A binder for this NAD(P)H-dependent oxidoreductase from Actinomycetes faces a mixed surface: an exposed strand rich in glutamates, with a helix and loops beside it. Backbone groups and charges there are already well served by water, so a partner must replace the hydrogen bonds it displaces while fitting the nonpolar patches between them.

Target sequence: MPRIGIIVGSIAKNSINRTVANNVAALLPEGFEAEFLEFAELPMYSYDHDAAYPEVALAWKDAIASVDGVIIVTPEYSRSIPGVLKNALDWAARPWGQGSFNGKPVAIMGASIGAAGTAAAQQHLRAILGHYNAPTMGQPETFFQYNADAFGADGTVQDEASAAVLRGFAEAAAAFVGAQVSVNA

Starting binder, a 71-residue minibinder: MAKTIRELAEEARRETGRRFVYYLLAPAEKSGRYKIQLIDEDNRSVVRWVPAEDISPETKKKAGKRRRIDD

Predicted complex (target, then binder):
């Protein structure tokens, strides 16, 4: 079965983007396995490490290499992606010629309490992924406005319109990853 | 062999190194399989698909709701 790595741009355990990401994972269609990929233990990247990557950074790159596609669910900090996410992407992109996202299918979305739904962060993220040569899903664009009333106490989406948006994203992302896996087989 | 949620969680722990504390079980619409979402203590998910014959009848009755493992 194709495997999808899920990257949450916030490192907070109970962030709204982690809540949304868990719902996306629950809504993945049949035939797709998933797991969260974690990056909170990464130190600050510097190219001084390129000759001798620390073990935690090698494990991060291996985690990305081990999946058939990636879903990124990111908040928007300062009209961009969070610094911690950018740092993780930098580690994955180096050493030069060894980028973990080269040819890796990616679907992106984000959630915020604001109506913009991380749209600016997603534009920056698309430019980053384009540099990596990562095939990136163009549609749907999912700028999710988070409303706590749409979710149960356990974080499960209960509002049907919200669930339909998250299901539509999950299904499209899985189809995108599945199509890329079939082409490369 | 019919498996309990605890056994499914142990398989996932061996694969990922993560300890799972919650699950959500849902039947697939057409395939005779079940989706299991396992959630660890850091609120991170793993999603797997298991043949219905590999899930105990008692476990199937718990489908549809996020539950604590060992409930």

All structures and binding effects here are computed, and none has been measured in a laboratory. In the starting model, the binder's third strand pairs with the target's strand at Ala34 and Phe36. Each variant is compared with the reference, the best design up to that point.

Would you keep the Ser45 to Ala variant or drop it? Drop it; predicted binding suffers. In the binder's third strand, Ser45 hydrogen-bonds to target Asn22 and pairs its backbone with target Phe36. With alanine, no reliable bound arrangement emerges, which suggests that the lost hydroxyl helps seat the strand.

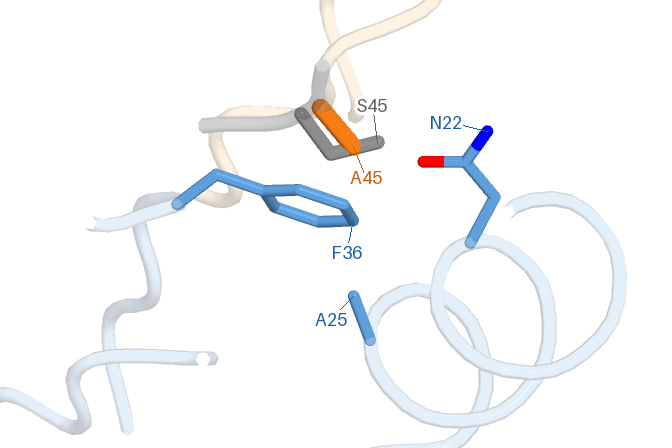
Ser45 to Ala near target Asn22, Ala25 and Phe36, with the old side chain gray, the new one orange and target residues blue. Each close-up shows one of several predicted models, with close polar atoms joined by dashes; the text follows the consensus of the predictions, so the two can differ.

In what direction, if any, would Asp42 to Ala move binding? In neither; the prediction stays put. This binder loop residue gives up a salt bridge to target Lys13, and alanine only grazes target Arg18. The bridge seems dispensable, and the reference stands.

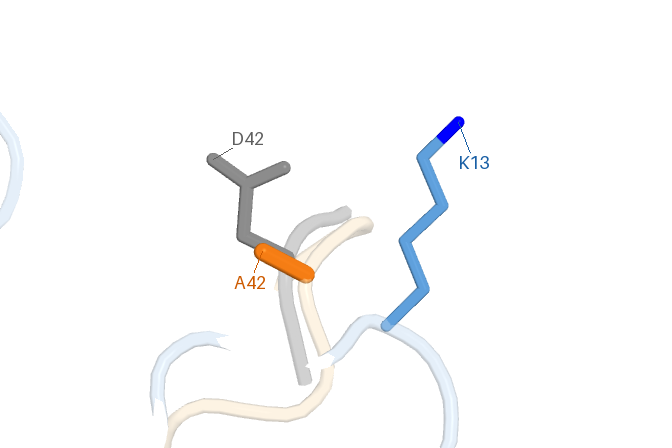
Asp42 to Ala beside target Lys13.

Should Val46 to Ala be considered a gain-of-binding variant? Yes, it gains predicted binding and becomes the reference. Both side chains rest against target Glu35 from the third strand. Binder Thr16 now reaches Glu35 too, and the Ser45 backbone bonds to target Asn22, while binder Lys35 and Gln37 lose contacts. A small resettling may be responsible.

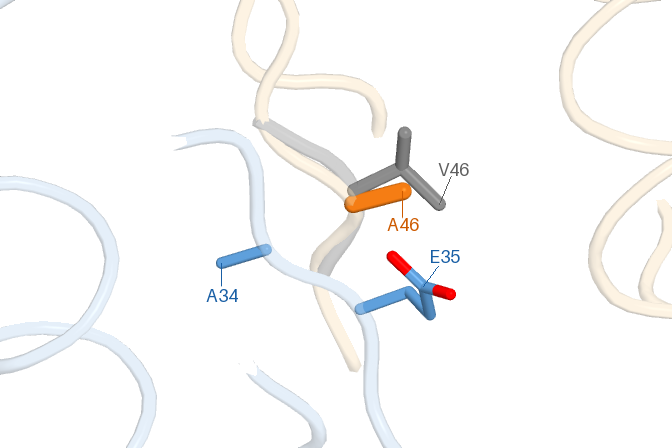
Val46 to Ala beside target Ala34 and Glu35.

Is binding preserved in the Trp49 to Thr variant? No, the prediction falls sharply. The binder's tryptophan, in the third strand, covers target Met1, Pro29, Glu30 and Gly31 and hydrogen-bonds to the Phe32 backbone. Threonine yields no dependable complex, probably because it is far too small to span that loop surface.

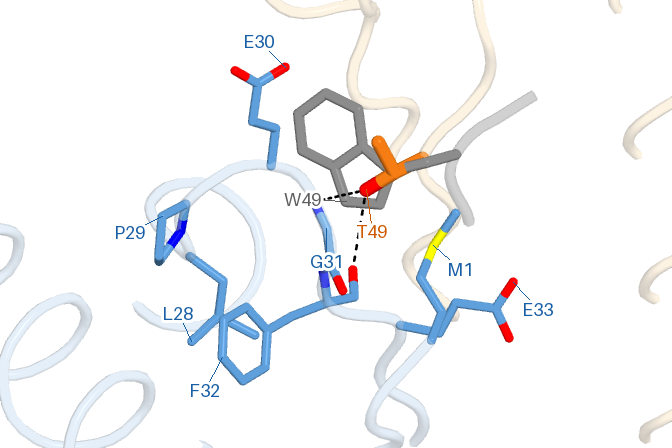
Trp49 to Thr among target Met1 and Leu28 through Glu33.

Is Arg48 to Leu likely to make the binder stickier? No, it is predicted to be much less sticky. This third-strand arginine lies against target Glu33, forms salt bridges with Glu33 and Glu35, and bonds to the Ala34 backbone, though it sits near the target's positive Arg3. Leucine hardly reaches Glu33, and binder Thr16 and Ala46 lose touch with Glu35. Lost charge, lost coverage or both could explain the drop.

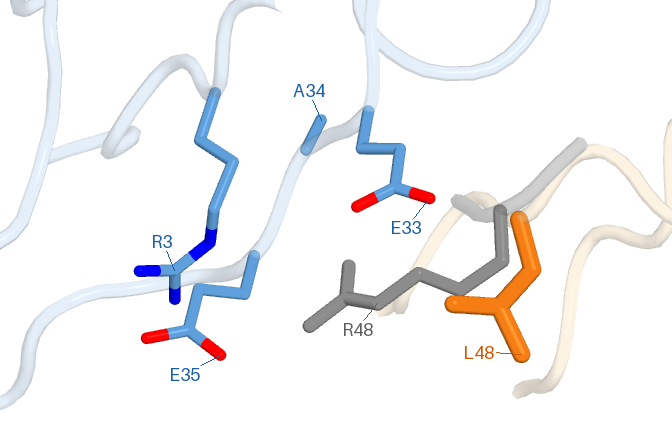
Arg48 to Leu near target Arg3, Glu33, Ala34 and Glu35.

If you tried Arg44 to Asn, what outcome would you anticipate? The models show an improvement, making this the reference. Early in the third strand, asparagine keeps the packing against target Phe36 and Glu38, and trades a salt bridge to Glu38 for hydrogen bonds to target Arg18 and Glu38. A neutral amide, able to both donate and accept, plausibly suits these oppositely charged neighbours. Binder Glu15 also gains a salt bridge to target Arg3.

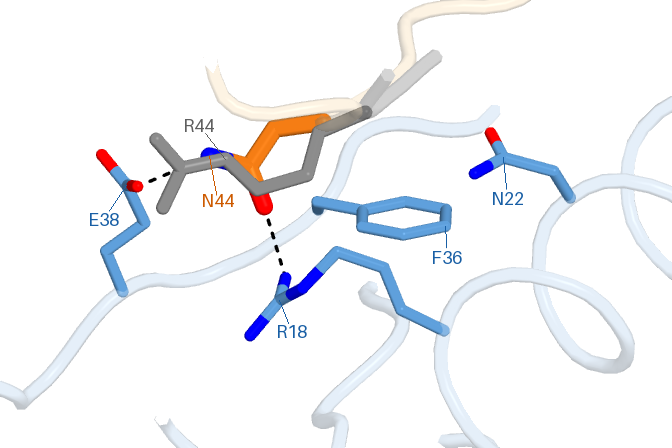
Arg44 to Asn among target Arg18, Asn22, Phe36 and Glu38.

Would you keep Ser31 to Leu or drop it? Drop it; computed binding weakens. In a binder loop, serine hydrogen-bonds to target Glu30, whereas leucine merely leans on it. The bridge from binder Glu15 to target Arg3 also disappears. A hydroxyl is probably a better partner for this carboxylate than a hydrocarbon is.

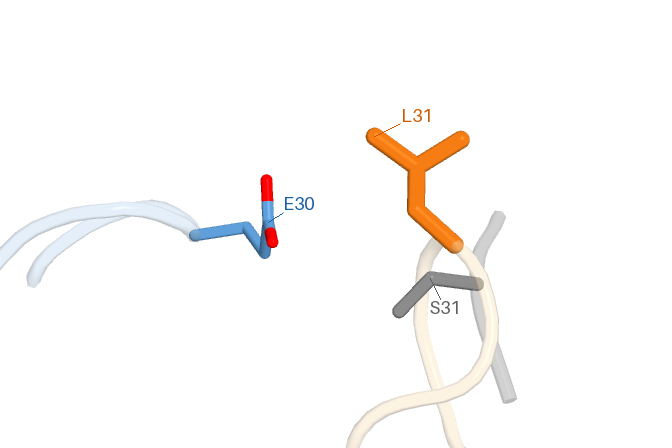
Ser31 to Leu beside target Glu30.

Which way, if any, would Arg66 to Lys move binding? Predicted binding holds level, so arginine stays. Lysine in this binder loop keeps the hydrogen bond to the target's Asp154 backbone but loses the packing against that residue. Either long, positive donor appears adequate.

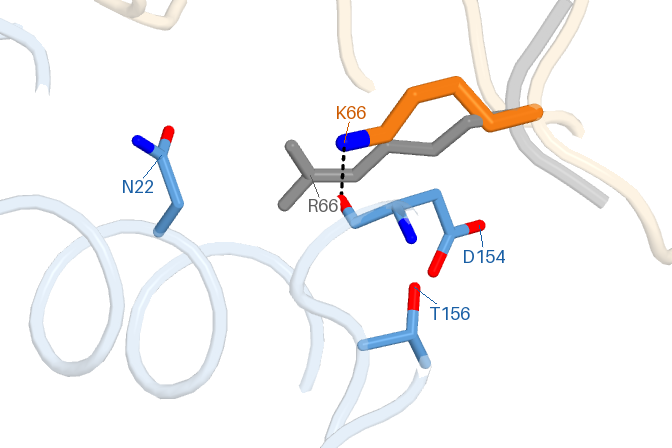
Arg66 to Lys near target Asn22, Asp154 and Thr156.

Does Ile39 to Phe count as a gain-of-binding variant? Yes, modelled binding rises, and the change joins the reference. Isoleucine in the binder's second strand has no consistent target contact, but phenylalanine lies against Asn22 on the target's helix. Binder Arg48 regains its bridge to target Glu33, while binder Glu15, Lys35 and Gln37 each lose a polar contact. The ring's longer reach may outweigh those losses.

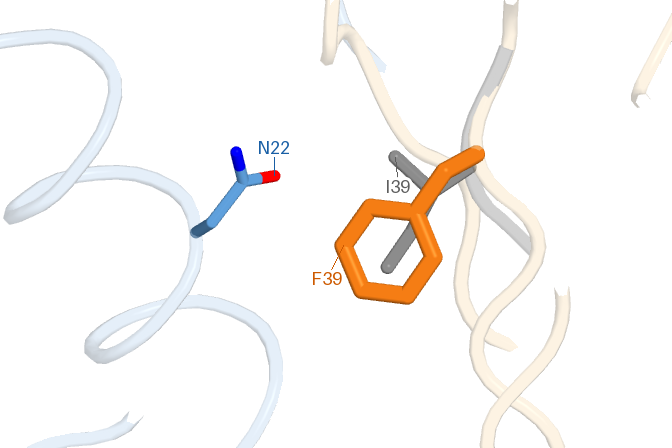
Ile39 to Phe beside target Asn22.

Is binding preserved with Pro57 to Ala? Yes, it is essentially preserved in the prediction. Neither residue, in the binder's second helix, makes lasting contact with the target, and the reference keeps proline.

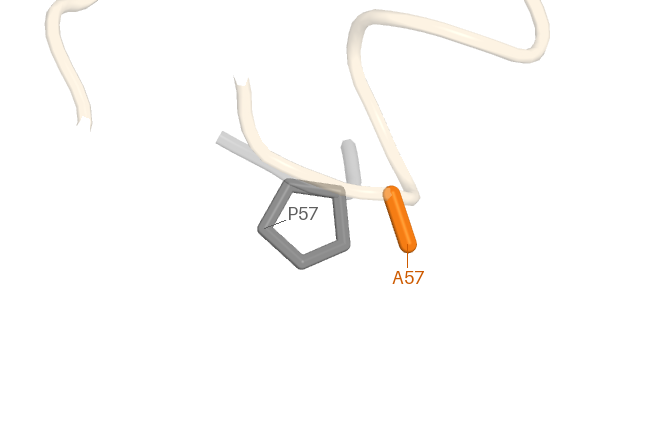
Pro57 to Ala, with no target residue close enough to be drawn.

Is Ala46 to Val likely to make the binder stickier? No, expected binding is about unchanged, and alanine stays. Valine still rests on target Glu35. Binder Glu15 regains its bridge to target Arg3, while Thr16 loses its Glu35 contact and Arg48 its Glu33 bridge. Since this reversal costs nothing evident, alanine's earlier advantage seems to depend on the surrounding residues.

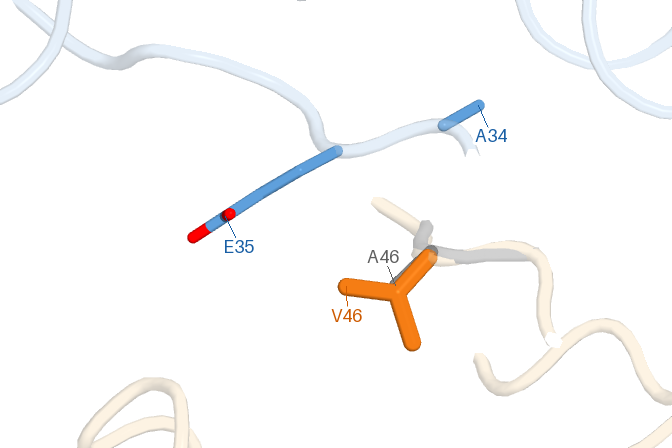
Ala46 to Val beside target Ala34 and Glu35.

What would you anticipate from Arg48 to Tyr? Essentially no change is predicted, so the reference keeps arginine. Tyrosine lies against target Glu33 without either salt bridge or the bond to the Ala34 backbone, and it removes the like-charge approach to target Arg3. Set beside leucine, this suggests that covering Glu33 matters more than carrying a positive charge.

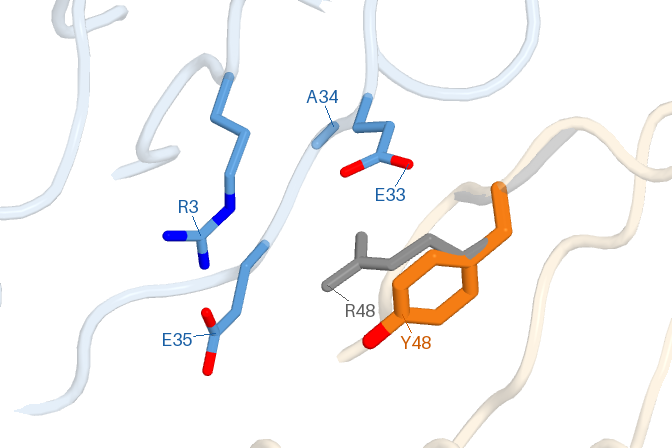
Arg48 to Tyr near target Arg3, Glu33, Ala34 and Glu35.

Would you keep the Val47 to Gln variant? Drop it; predicted binding suffers badly. This third-strand valine nestles against target Ala25 and Ala34, where helix meets strand. Glutamine retains the backbone pairing with Ala34 and adds a hydrogen bond to the target's Phe32 backbone, but loses the packing on both alanines. The new bond apparently cannot replace a snug nonpolar fit.

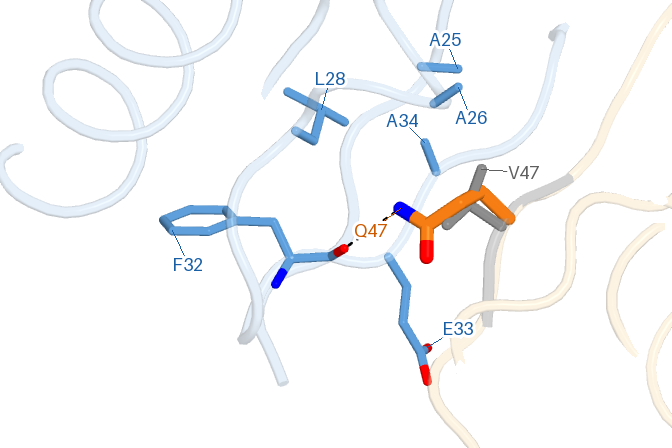
Val47 to Gln near target Ala25, Phe32 and Ala34.

In what direction, if any, would Val47 to Phe move binding? Steeply downward, by prediction. Valine's fit against target Ala25 and Ala34 gives way to a model with no trustworthy placement of the binder. Phenylalanine is nonpolar but much larger, so this spot probably selects for size as well as chemistry.

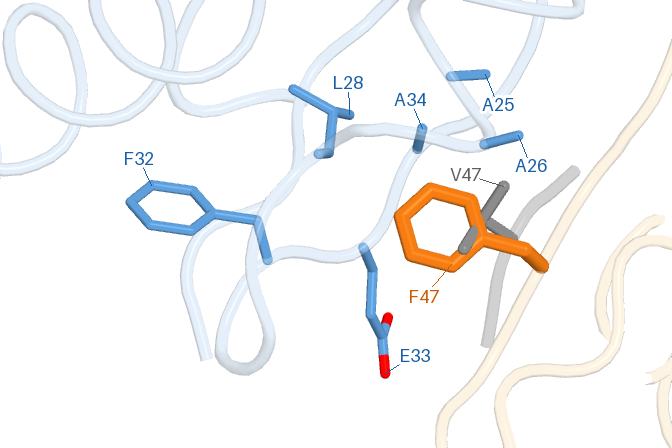
Val47 to Phe near target Ala25, Leu28 and Ala34.

Should Ser45 to Asn be considered a gain-of-binding variant? No, it loses predicted binding. Asparagine touches target Asn22 and bonds to it through the backbone, but serine's side-chain bond and the pairing with target Phe36 are gone. Binder Arg18, Gln37 and Phe39 lose contacts too. Together with the alanine result, this points to a position that needs to be both small and polar.

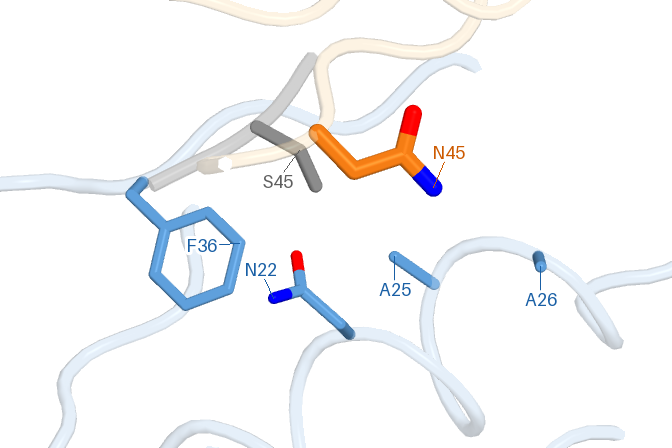
Ser45 to Asn near target Asn22, Ala25, Ala26 and Phe36.

Is binding preserved in the Asp42 to Glu variant? Yes, the computed outcome is about the same, and aspartate stays. In the current reference, this loop residue only brushes target Arg18. Glutamate brings its negative charge near target Glu38 without evident cost, again suggesting a tolerant position.

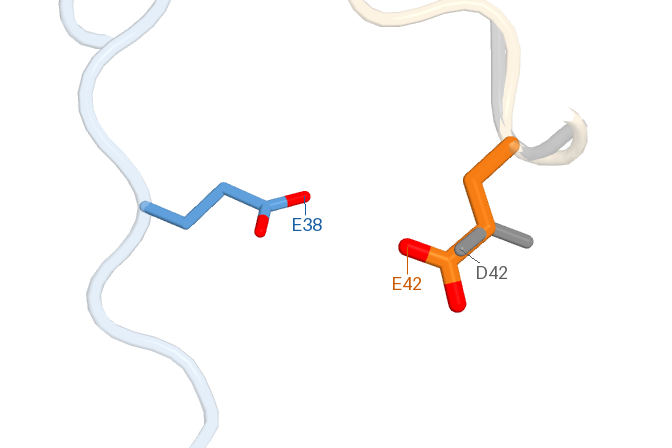
Asp42 to Glu beside target Glu38.

Is Glu11 to Ala likely to make the binder stickier? Yes, it is predicted to be stickier and becomes the reference. Neither residue, in the binder's first helix, touches the target consistently, so the contacts do not explain the gain. Alanine's preference for helices is one possible cause.

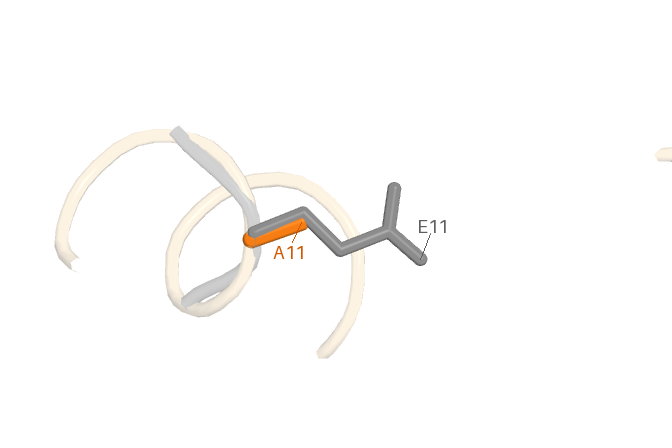
Glu11 to Ala, with no target residue close enough to be drawn.

This variant is the best overall, carrying Glu11 to Ala, Ile39 to Phe, Arg44 to Asn and Val46 to Ala. Its predicted binding is far better than that of the starting design, and its interface is modelled with confidence.

Final binder: MAKTIRELAEAARRETGRRFVYYLLAPAEKSGRYKIQLFDEDNNSAVRWVPAEDISPETKKKAGKRRRIDD

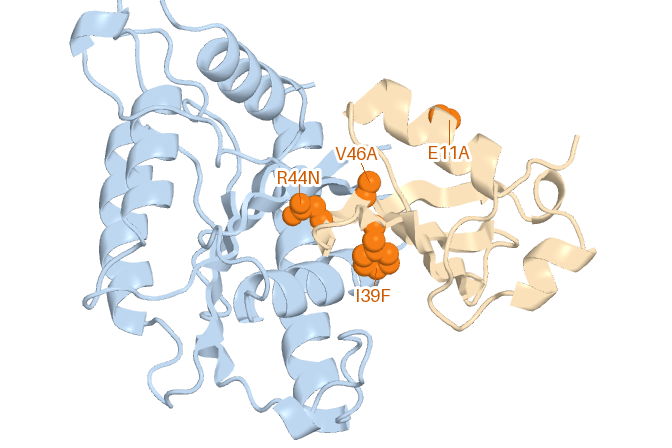
The whole final complex, with the target pale blue, the binder pale orange and side chains that differ from the start as orange spheres.

For this target, the predictions favor a binder strand paired with target Ala34 and Phe36 and held by closely fitted side chains. Binder position 45 wants serine's small hydroxyl for target Asn22, position 47 a compact nonpolar valine against target Ala25 and Ala34, and position 49 a broad tryptophan over target Met1 and the Glu30 loop. At binder position 48, arginine or tyrosine can cover target Glu33.

Around that core, the models favor an amide at binder position 44 for target Arg18 and Glu38, an aromatic ring at 39 against target Asn22, and a hydroxyl at 31 for target Glu30. Alanine helps at binder position 11 and, less consistently, at 46, while 42, 57 and 66 tolerate the replacements tried. The predictions argue against enlarging binder Val47, shrinking Trp49, replacing Ser45 with alanine or asparagine, or placing leucine at 31 or 48.